The target was an MmcQ/YjbR family DNA-binding protein from Listeria: MNYEQTLQEKVALCLTLQGAKETFPFDNKMHALTIGGKIFALIHMYHGDLFVSVKCQPEKIDQLRDEYQSIIPGYHLNKKHWITLVINEKYDVEPKIEMALIQNSYQLIFDKLPKKAQYTVKFSTND

The starting design was a 63-residue minibinder: QSYYPSYFMETLEEKAASGMAPEKIQKIYDRLKRLLDGDFSEDFKKEFRKFIKEYKKRIEALQ

Predicted starting complex, target first:
Amino acid sequence: MNYEQTLQEKVALCLTLQGAKETFPFDNKMHALTIGGKIFALIHMYHGDLFVSVKCQPEKIDQLRDEYQSIIPGYHLNKKHWITLVINEKYDVEPKIEMALIQNSYQLIFDKLPKKAQYTVKFSTND
Amino acid sequence: QSYYPSYFMETLEEKAASGMAPEKIQKIYDRLKRLLDGDFSEDFKKEFRKFIKEYKKRIEALQ
Repeated sequence: MNYEQTLQEKVALCLTLQGAKETFPFDNKMHALTIGGKIFALIHMYHGDLFVSVKCQPEKIDQLRDEYQSIIPGYHLNKKHWITLVINEKYDVEPKIEMALIQNSYQLIFDKLPKKAQYTVKFSTND
Repeated sequence: QSYYPSYFMETLEEKAASGMAPEKIQKIYDRLKRLLDGDFSEDFKKEFRKFIKEYKKRIEALQ
């Protein structure tokens, strides 16, 4: 697996979402994908694995972790709200499910934005 | 809780090891907190408070 290429593909996928922007809270290695100044995906390498962390409804997390070995709690993040997709040679999350999880995180973050920020994201001229 | 490595803390510790001022490290933490609406684990918040306090003491002792 080419982890650098895979990382760029996940970043590009997140950037297809309306109003998504990339920022780097620490350095150029941790990619924070945001809408309205709030993170919906964190993408970075960790000890040789590619980590994609996303927000998820608390009631869905246990079932996702039971179904997918590659889904773990979002360490350092509130474990009731965040999961991490561990992407390596044993990655077991299908592309359709992965995309749905990213889109779900985007929607959860969008829904909590102030109305003015929602408008800016939704009707931005710089998609 | 867990002894799992903290990838946020590892990054911040690397910056301290490279000589970054404690105030700059605090600003990085505060920015991340804003971007996440403070939705950190309790373990991470506790680890950061301990780390930054100890780092400030180390810097002061070198003066």

The site spanned target strands and loops. Binder helix 1 lay against target F26, M30 and Y46, helix 2 covered P25 and I39, and the following loop met K38, H76, N78, H81 and W82. All structures were generated computationally, and binding effects were predicted from them rather than measured. Each step mutated the parent, the best design up to then.

Step 1 introduced R31L/L35Q/F44M. Binder R31 had hydrogen-bonded to target T23 and F24, L35 had touched P25 and I39, and F44 had touched H76. Predicted binding was greatly weakened. No reliable pose emerged, leaving the responsible mutation unidentified.

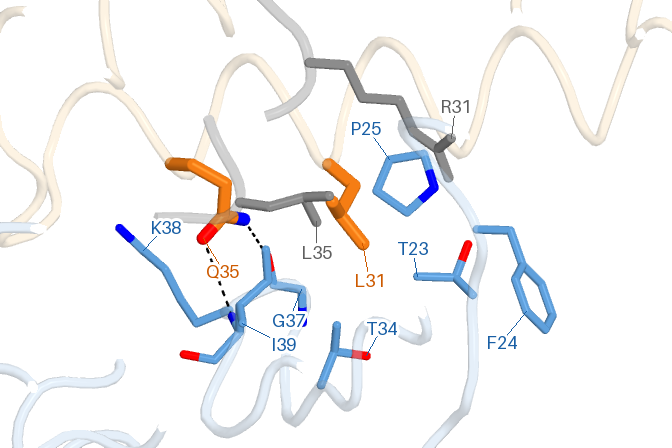
L35Q and R31L near target T23, P25 and I39, with old side chains gray, new ones orange and target residues blue. These views use one predicted model apiece and draw its polar contacts as dashes; only those that persist from model to model count as bonds in the text.

Step 2 tested F8L/L35V. Binder F8 had nestled among target F26, M30, H76 and L77, and L35 against P25 and I39. Computed affinity fell sharply. The binder's placement was uncertain, but shrinking both side chains may have left hydrophobic surface poorly covered.

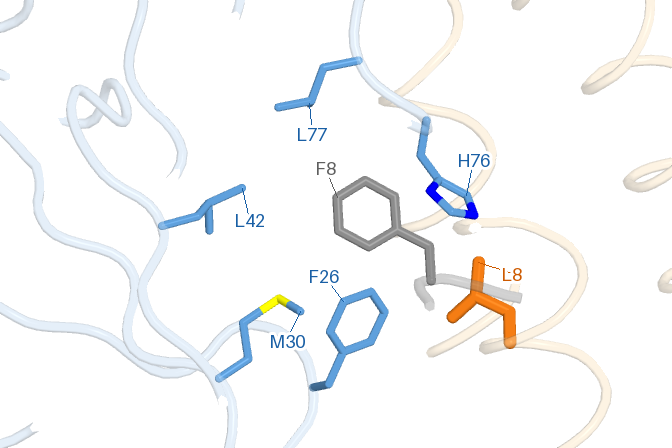
F8L, overlaid on the parent's pose, among target F26, M30, H76 and L77.

In step 3, D37W/D39S/F44Y replaced, respectively, a salt-bridge partner of target K38, a hydrogen-bond partner of N78, H81 and W82, and a ring against H76. Binding was predicted to drop steeply. No dependable pose was found, though removing both carboxylates plausibly cost polar contacts.

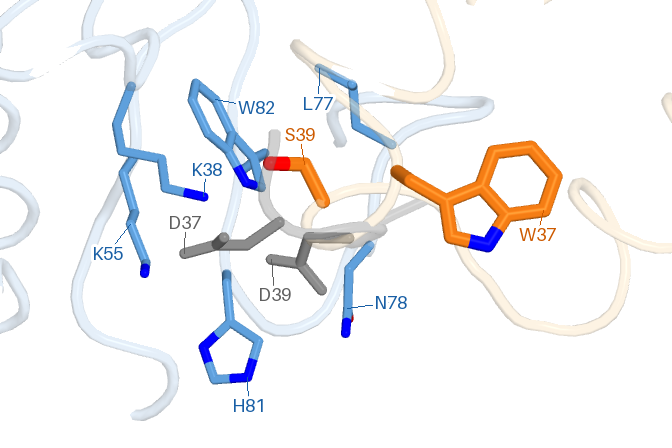
D39S and D37W near target K38, N78, H81 and W82.

Step 4 made P5D/L35Q, where binder P5 had rested on target Y46, and L35 on P25 and I39. The predicted consequence was stronger binding, and this variant became the parent. D5 hydrogen-bonded to target H44 and touched Y46 and F51, while Q35 kept the backbone bond to I39 and added a hydrogen bond to T23. Binder S41 also gained a bond to the target Y75 backbone. Polar groups may have suited these partly polar strands, although neither mutation was tested alone.

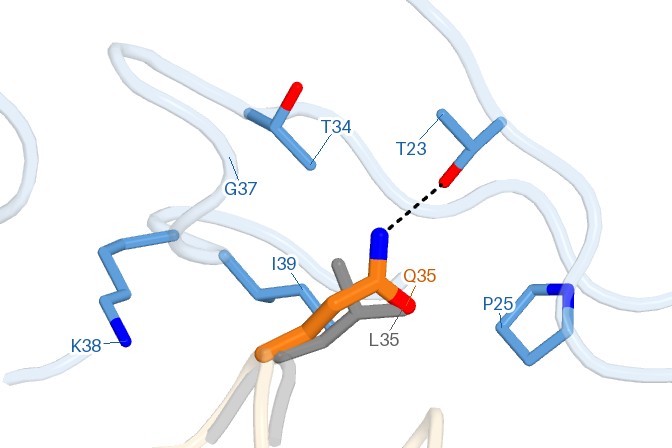
L35Q beside target T23, P25 and I39.

Step 5 applied Y7L/R31W/D39N. Binder Y7 had contacted target F26, M30, H44 and Y46, R31 had grazed F24, and D39 had bonded to N78, H81 and W82. The modelled grip was far looser than the parent's. Without a credible pose, the effects of changing size and charge remained unclear.

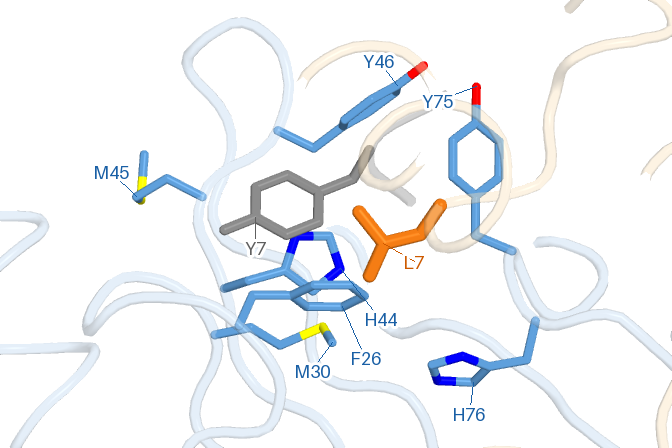
Y7L among target F26, M30, H44 and Y46.

In step 6, Y7R/S41Y/F44L changed the same tyrosine and two residues lying against target H76, of which S41 had also bonded to Y75. Expected binding was much weaker than the parent's. The pose was unresolved, but arginine may have been a poor match for the largely hydrophobic patch.

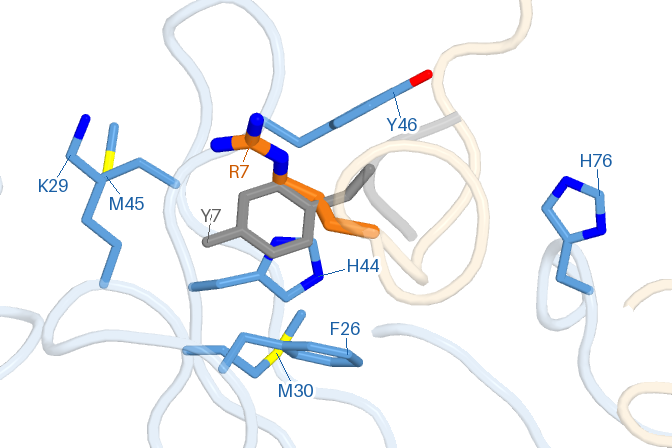
Y7R near target F26, K29, M30 and Y46.

Step 7 introduced Y7P/F8M/D39E, replacing both rings on target F26 and M30 and the aspartate beside N78. Predicted binding was greatly weakened. Binder E39 reached target K55 in a salt bridge, but P7 lost F26 and M30, and M8 lost H76 and L77. The lost aromatic packing probably outweighed any gain.

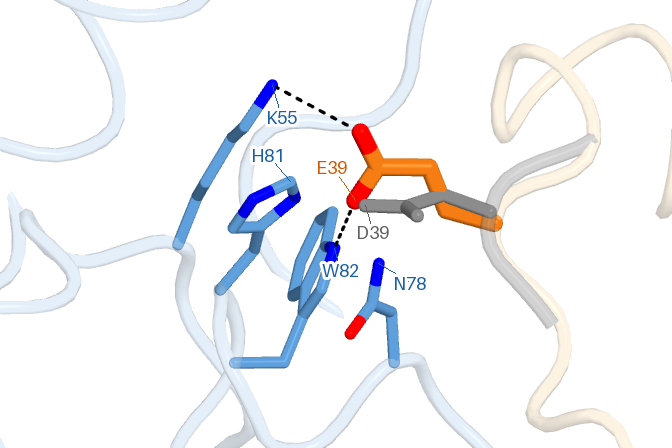
D39E beside target K55, N78, H81 and W82.

Step 8 tested D39E/F40L. Binder D39 had bonded to target N78, H81 and W82, whereas F40 had only brushed H76, L77 and N78. Computed affinity was lowered. L40 remained peripheral, and E39 paired with target K55 but gave up one hydrogen bond to N78. Binder Q35 also lost its bond to target T23, and the salt bridge apparently did not compensate.

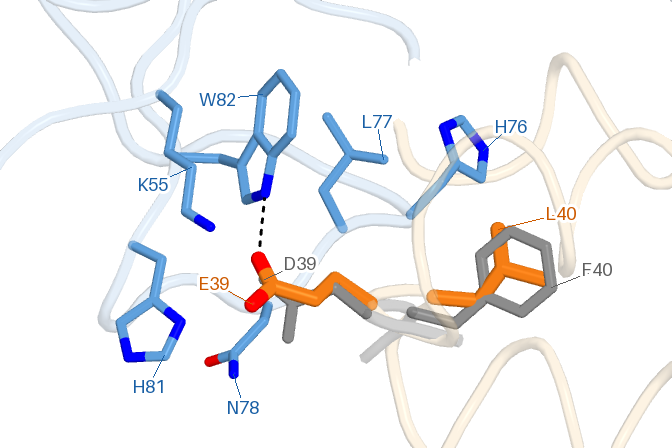
D39E and F40L near target K55, H76, N78 and W82.

In step 9, F40Y/S41H/F44S altered the binder residues around target H76. Binding was predicted to go down markedly. H41 kept the backbone pairing with target H76 but lacked serine's bond to Y75, and S44 exchanged packing for a hydrogen bond to H76. These changes, with distant losses at target Y46 and F51, may explain the decline.

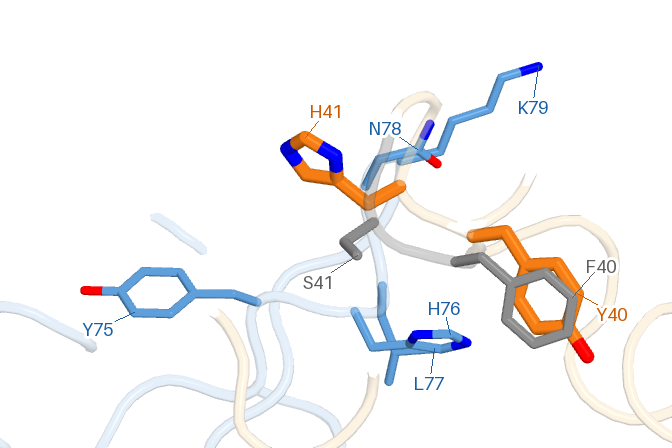
S41H and F40Y along target Y75, H76, L77 and N78.

Step 10 made L12I/K15V/S41L. Binder L12 and K15 had leaned on target F26, and S41 had bonded to Y75 and H76. The predicted consequence was much weaker binding. No trustworthy pose resulted, though two beta-branched residues could have destabilized helix 1.

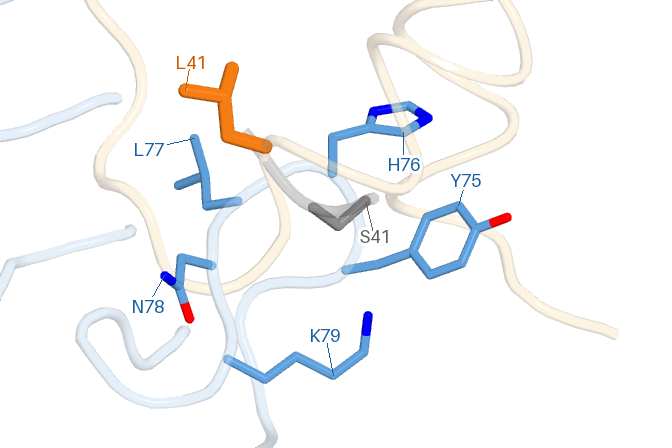
S41L, overlaid on the parent's pose, beside target Y75, H76 and L77.

Step 11 applied S6L/F40Q. The binder's S6 backbone had bonded to target Y46, while F40 had skirted the H76 loop. The modelled grip loosened greatly. L6 made no lasting contact, Q40 stayed marginal, and binder E10 lost its bond to target Y46, suggesting that the start of helix 1 had shifted.

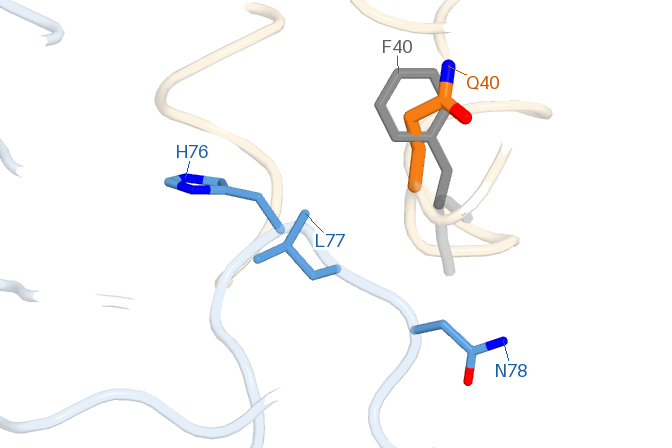
F40Q near target H76, L77 and N78.

In step 12, Y7P/I28K/D39E changed two residues touching target F26 and the aspartate at N78. Expected binding was weaker than the parent's. K28 still touched target F26, but P7 met Y75 and H76 instead of F26 and M30, and E39 formed no salt bridge. Losing the tyrosine was again a plausible cost.

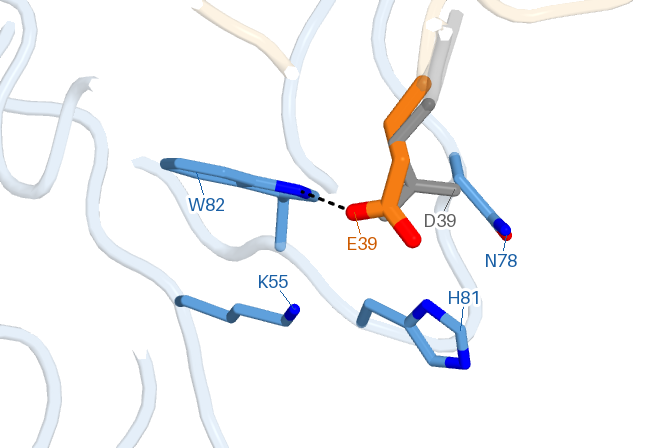
D39E with target K55, N78, H81 and W82.

Step 13 introduced Y3W/L12Y. Binder Y3 had lightly touched target D49, F51 and I72, and L12 had met F26. Predicted binding was severely weakened. W3 lay against target I72 and Y75, and Y12 retained F26, but packing on F51 and hydrogen bonds to T23 and Y75 disappeared elsewhere. The larger rings may have displaced the binder.

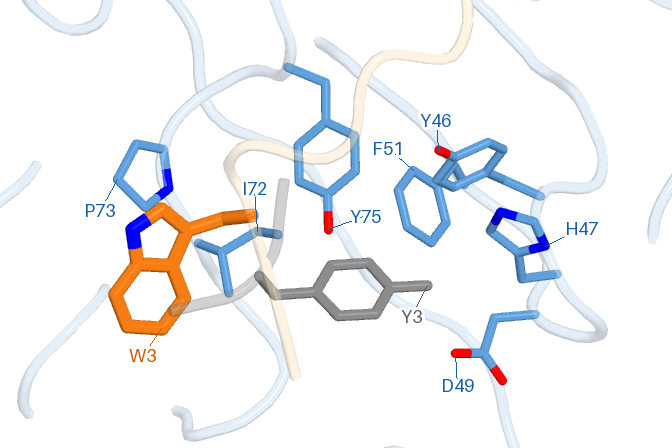
Y3W near target D49, F51, I72 and Y75.

Step 14 tested I28E/E47N, where binder I28 had contacted target F26 and E47 had scarcely reached Y75. Computed affinity was essentially unchanged, and the parent was retained. E28 still met target F26 and N47 had no persistent partner, suggesting that both positions were tolerant.

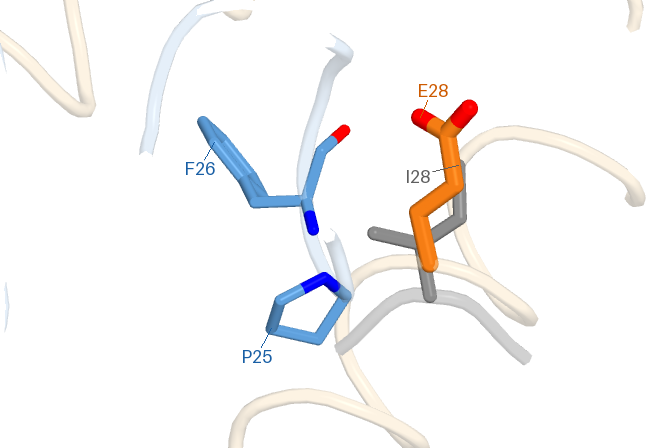
I28E beside target P25 and F26.

In step 15, Y3W/F8H replaced the peripheral tyrosine and the ring among target F26, M30, H76 and L77. Binding was predicted to fall steeply. Neither new residue held a stable contact, and bonds to target Y46 were lost. Histidine was probably too polar for this hydrophobic patch, although W3 may have contributed.

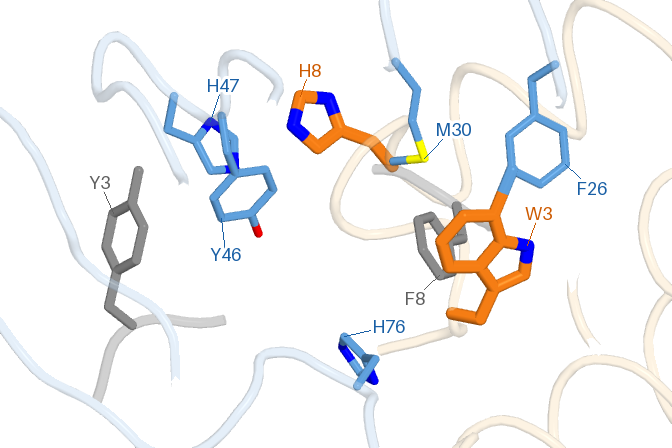
F8H and Y3W near target F26, M30, Y46 and H76, with the parent overlaid on the new pose.

Step 16 made T11G/D39E/F40L. Binder T11 had rested on target F26, D39 had bonded to N78, H81 and W82, and F40 had been marginal. The predicted consequence was stronger binding, and this variant became the parent. E39 paired with target K55, G11 hardly touched F26, and binder Y7 gained contact with target D27. Only T11G distinguished this variant from step 8, so glycine made the difference in this background, perhaps by letting helix 1 settle against the target's F26 loop.

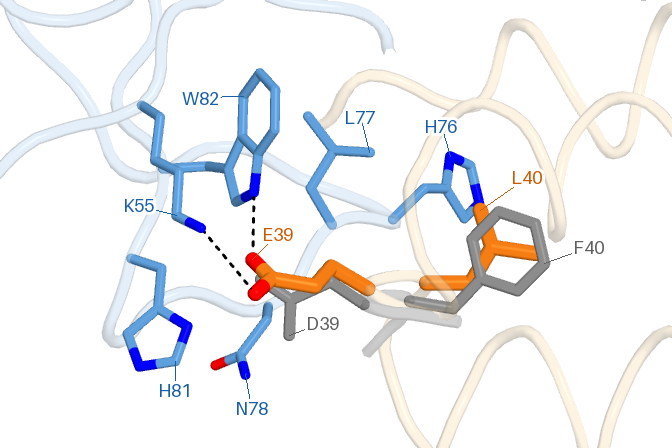
D39E and F40L beside target K55, N78, H81 and W82.

Step 17 applied Y7F/F8L/M9F. Binder Y7 had hydrogen-bonded to target D27, F8 had touched F26, M30 and H76, and M9 had grazed H76. The modelled grip was far looser. F7 exchanged target F26 and D27 for Y75 and H76, L8 kept its partners, and F9 held none. The missing hydroxyl and the smaller residue at position 8 may both have mattered.

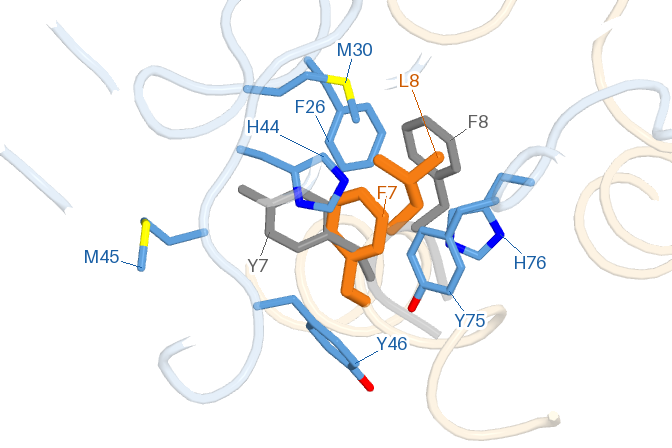
Y7F and F8L among target F26, M30, Y46 and H76.

In step 18, F8M/L32F changed that same phenylalanine and a leucine on target P25. Expected binding was weaker than the parent's. M8 kept its partners and F32 added target F26, I39 and L42, but the binder's N-terminal loop lost contacts with I72, F51 and Y46. Extra bulk on helix 2 may have come at that loop's expense.

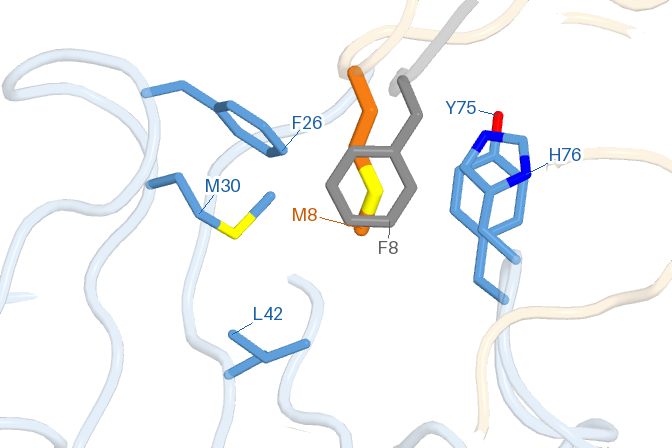
F8M near target F26, M30 and H76.

Step 19 introduced Y7L/F8K/L40F, replacing both rings on target F26 and M30 and restoring the peripheral phenylalanine. Predicted binding was greatly weakened. L7 touched only target Y46 and Y75, and K8 and F40 made only glancing contacts. Loss of packing on the hydrophobic patch was the likely cause.

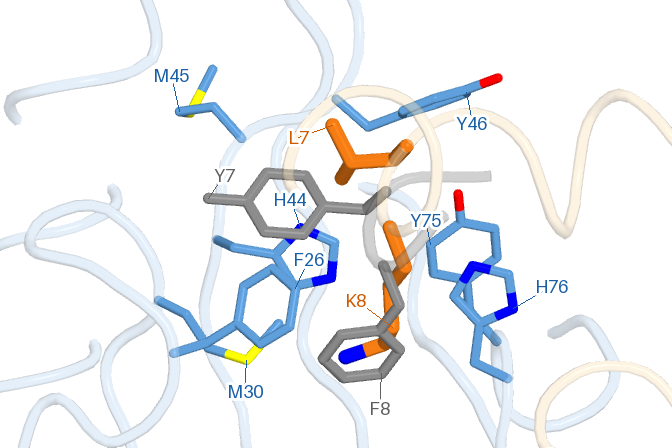
Y7L and F8K near target F26, M30, Y46 and Y75.

The best design came from step 16, carried P5D/T11G/L35Q/D39E/F40L, and was predicted to bind far better than the start: QSYYDSYFMEGLEEKAASGMAPEKIQKIYDRLKRQLDGELSEDFKKEFRKFIKEYKKRIEALQ

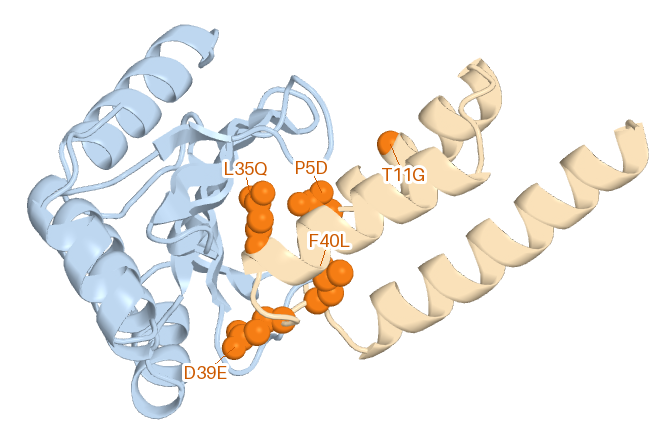
The final complex, with the target pale blue, the binder pale orange and side chains differing from the start as orange spheres.

Overall, the predictions favored tyrosine at binder position 7 and phenylalanine at 8, against target F26 and M30. Binder L12, L32 and L36 supplied further hydrophobic packing on target F26, P25 and I39, respectively, as did F44 on H76. Polar residues were favored around this core: binder D5 with Q35, near target Y46 and T23 respectively, S6 and E10 at Y46, D37 at K38, and a small S41 along H76. Position 39 favored a carboxylate facing target H81 and W82, although glutamate, which could reach K55, came out ahead only alongside T11G and F40L.

The predictions disfavored variants that replaced binder Y7, F8 or F44, enlarged S41, or removed the charge at position 39, though these changes always came with others. New contacts were seldom enough when existing ones at target Y46 and F51 were lost.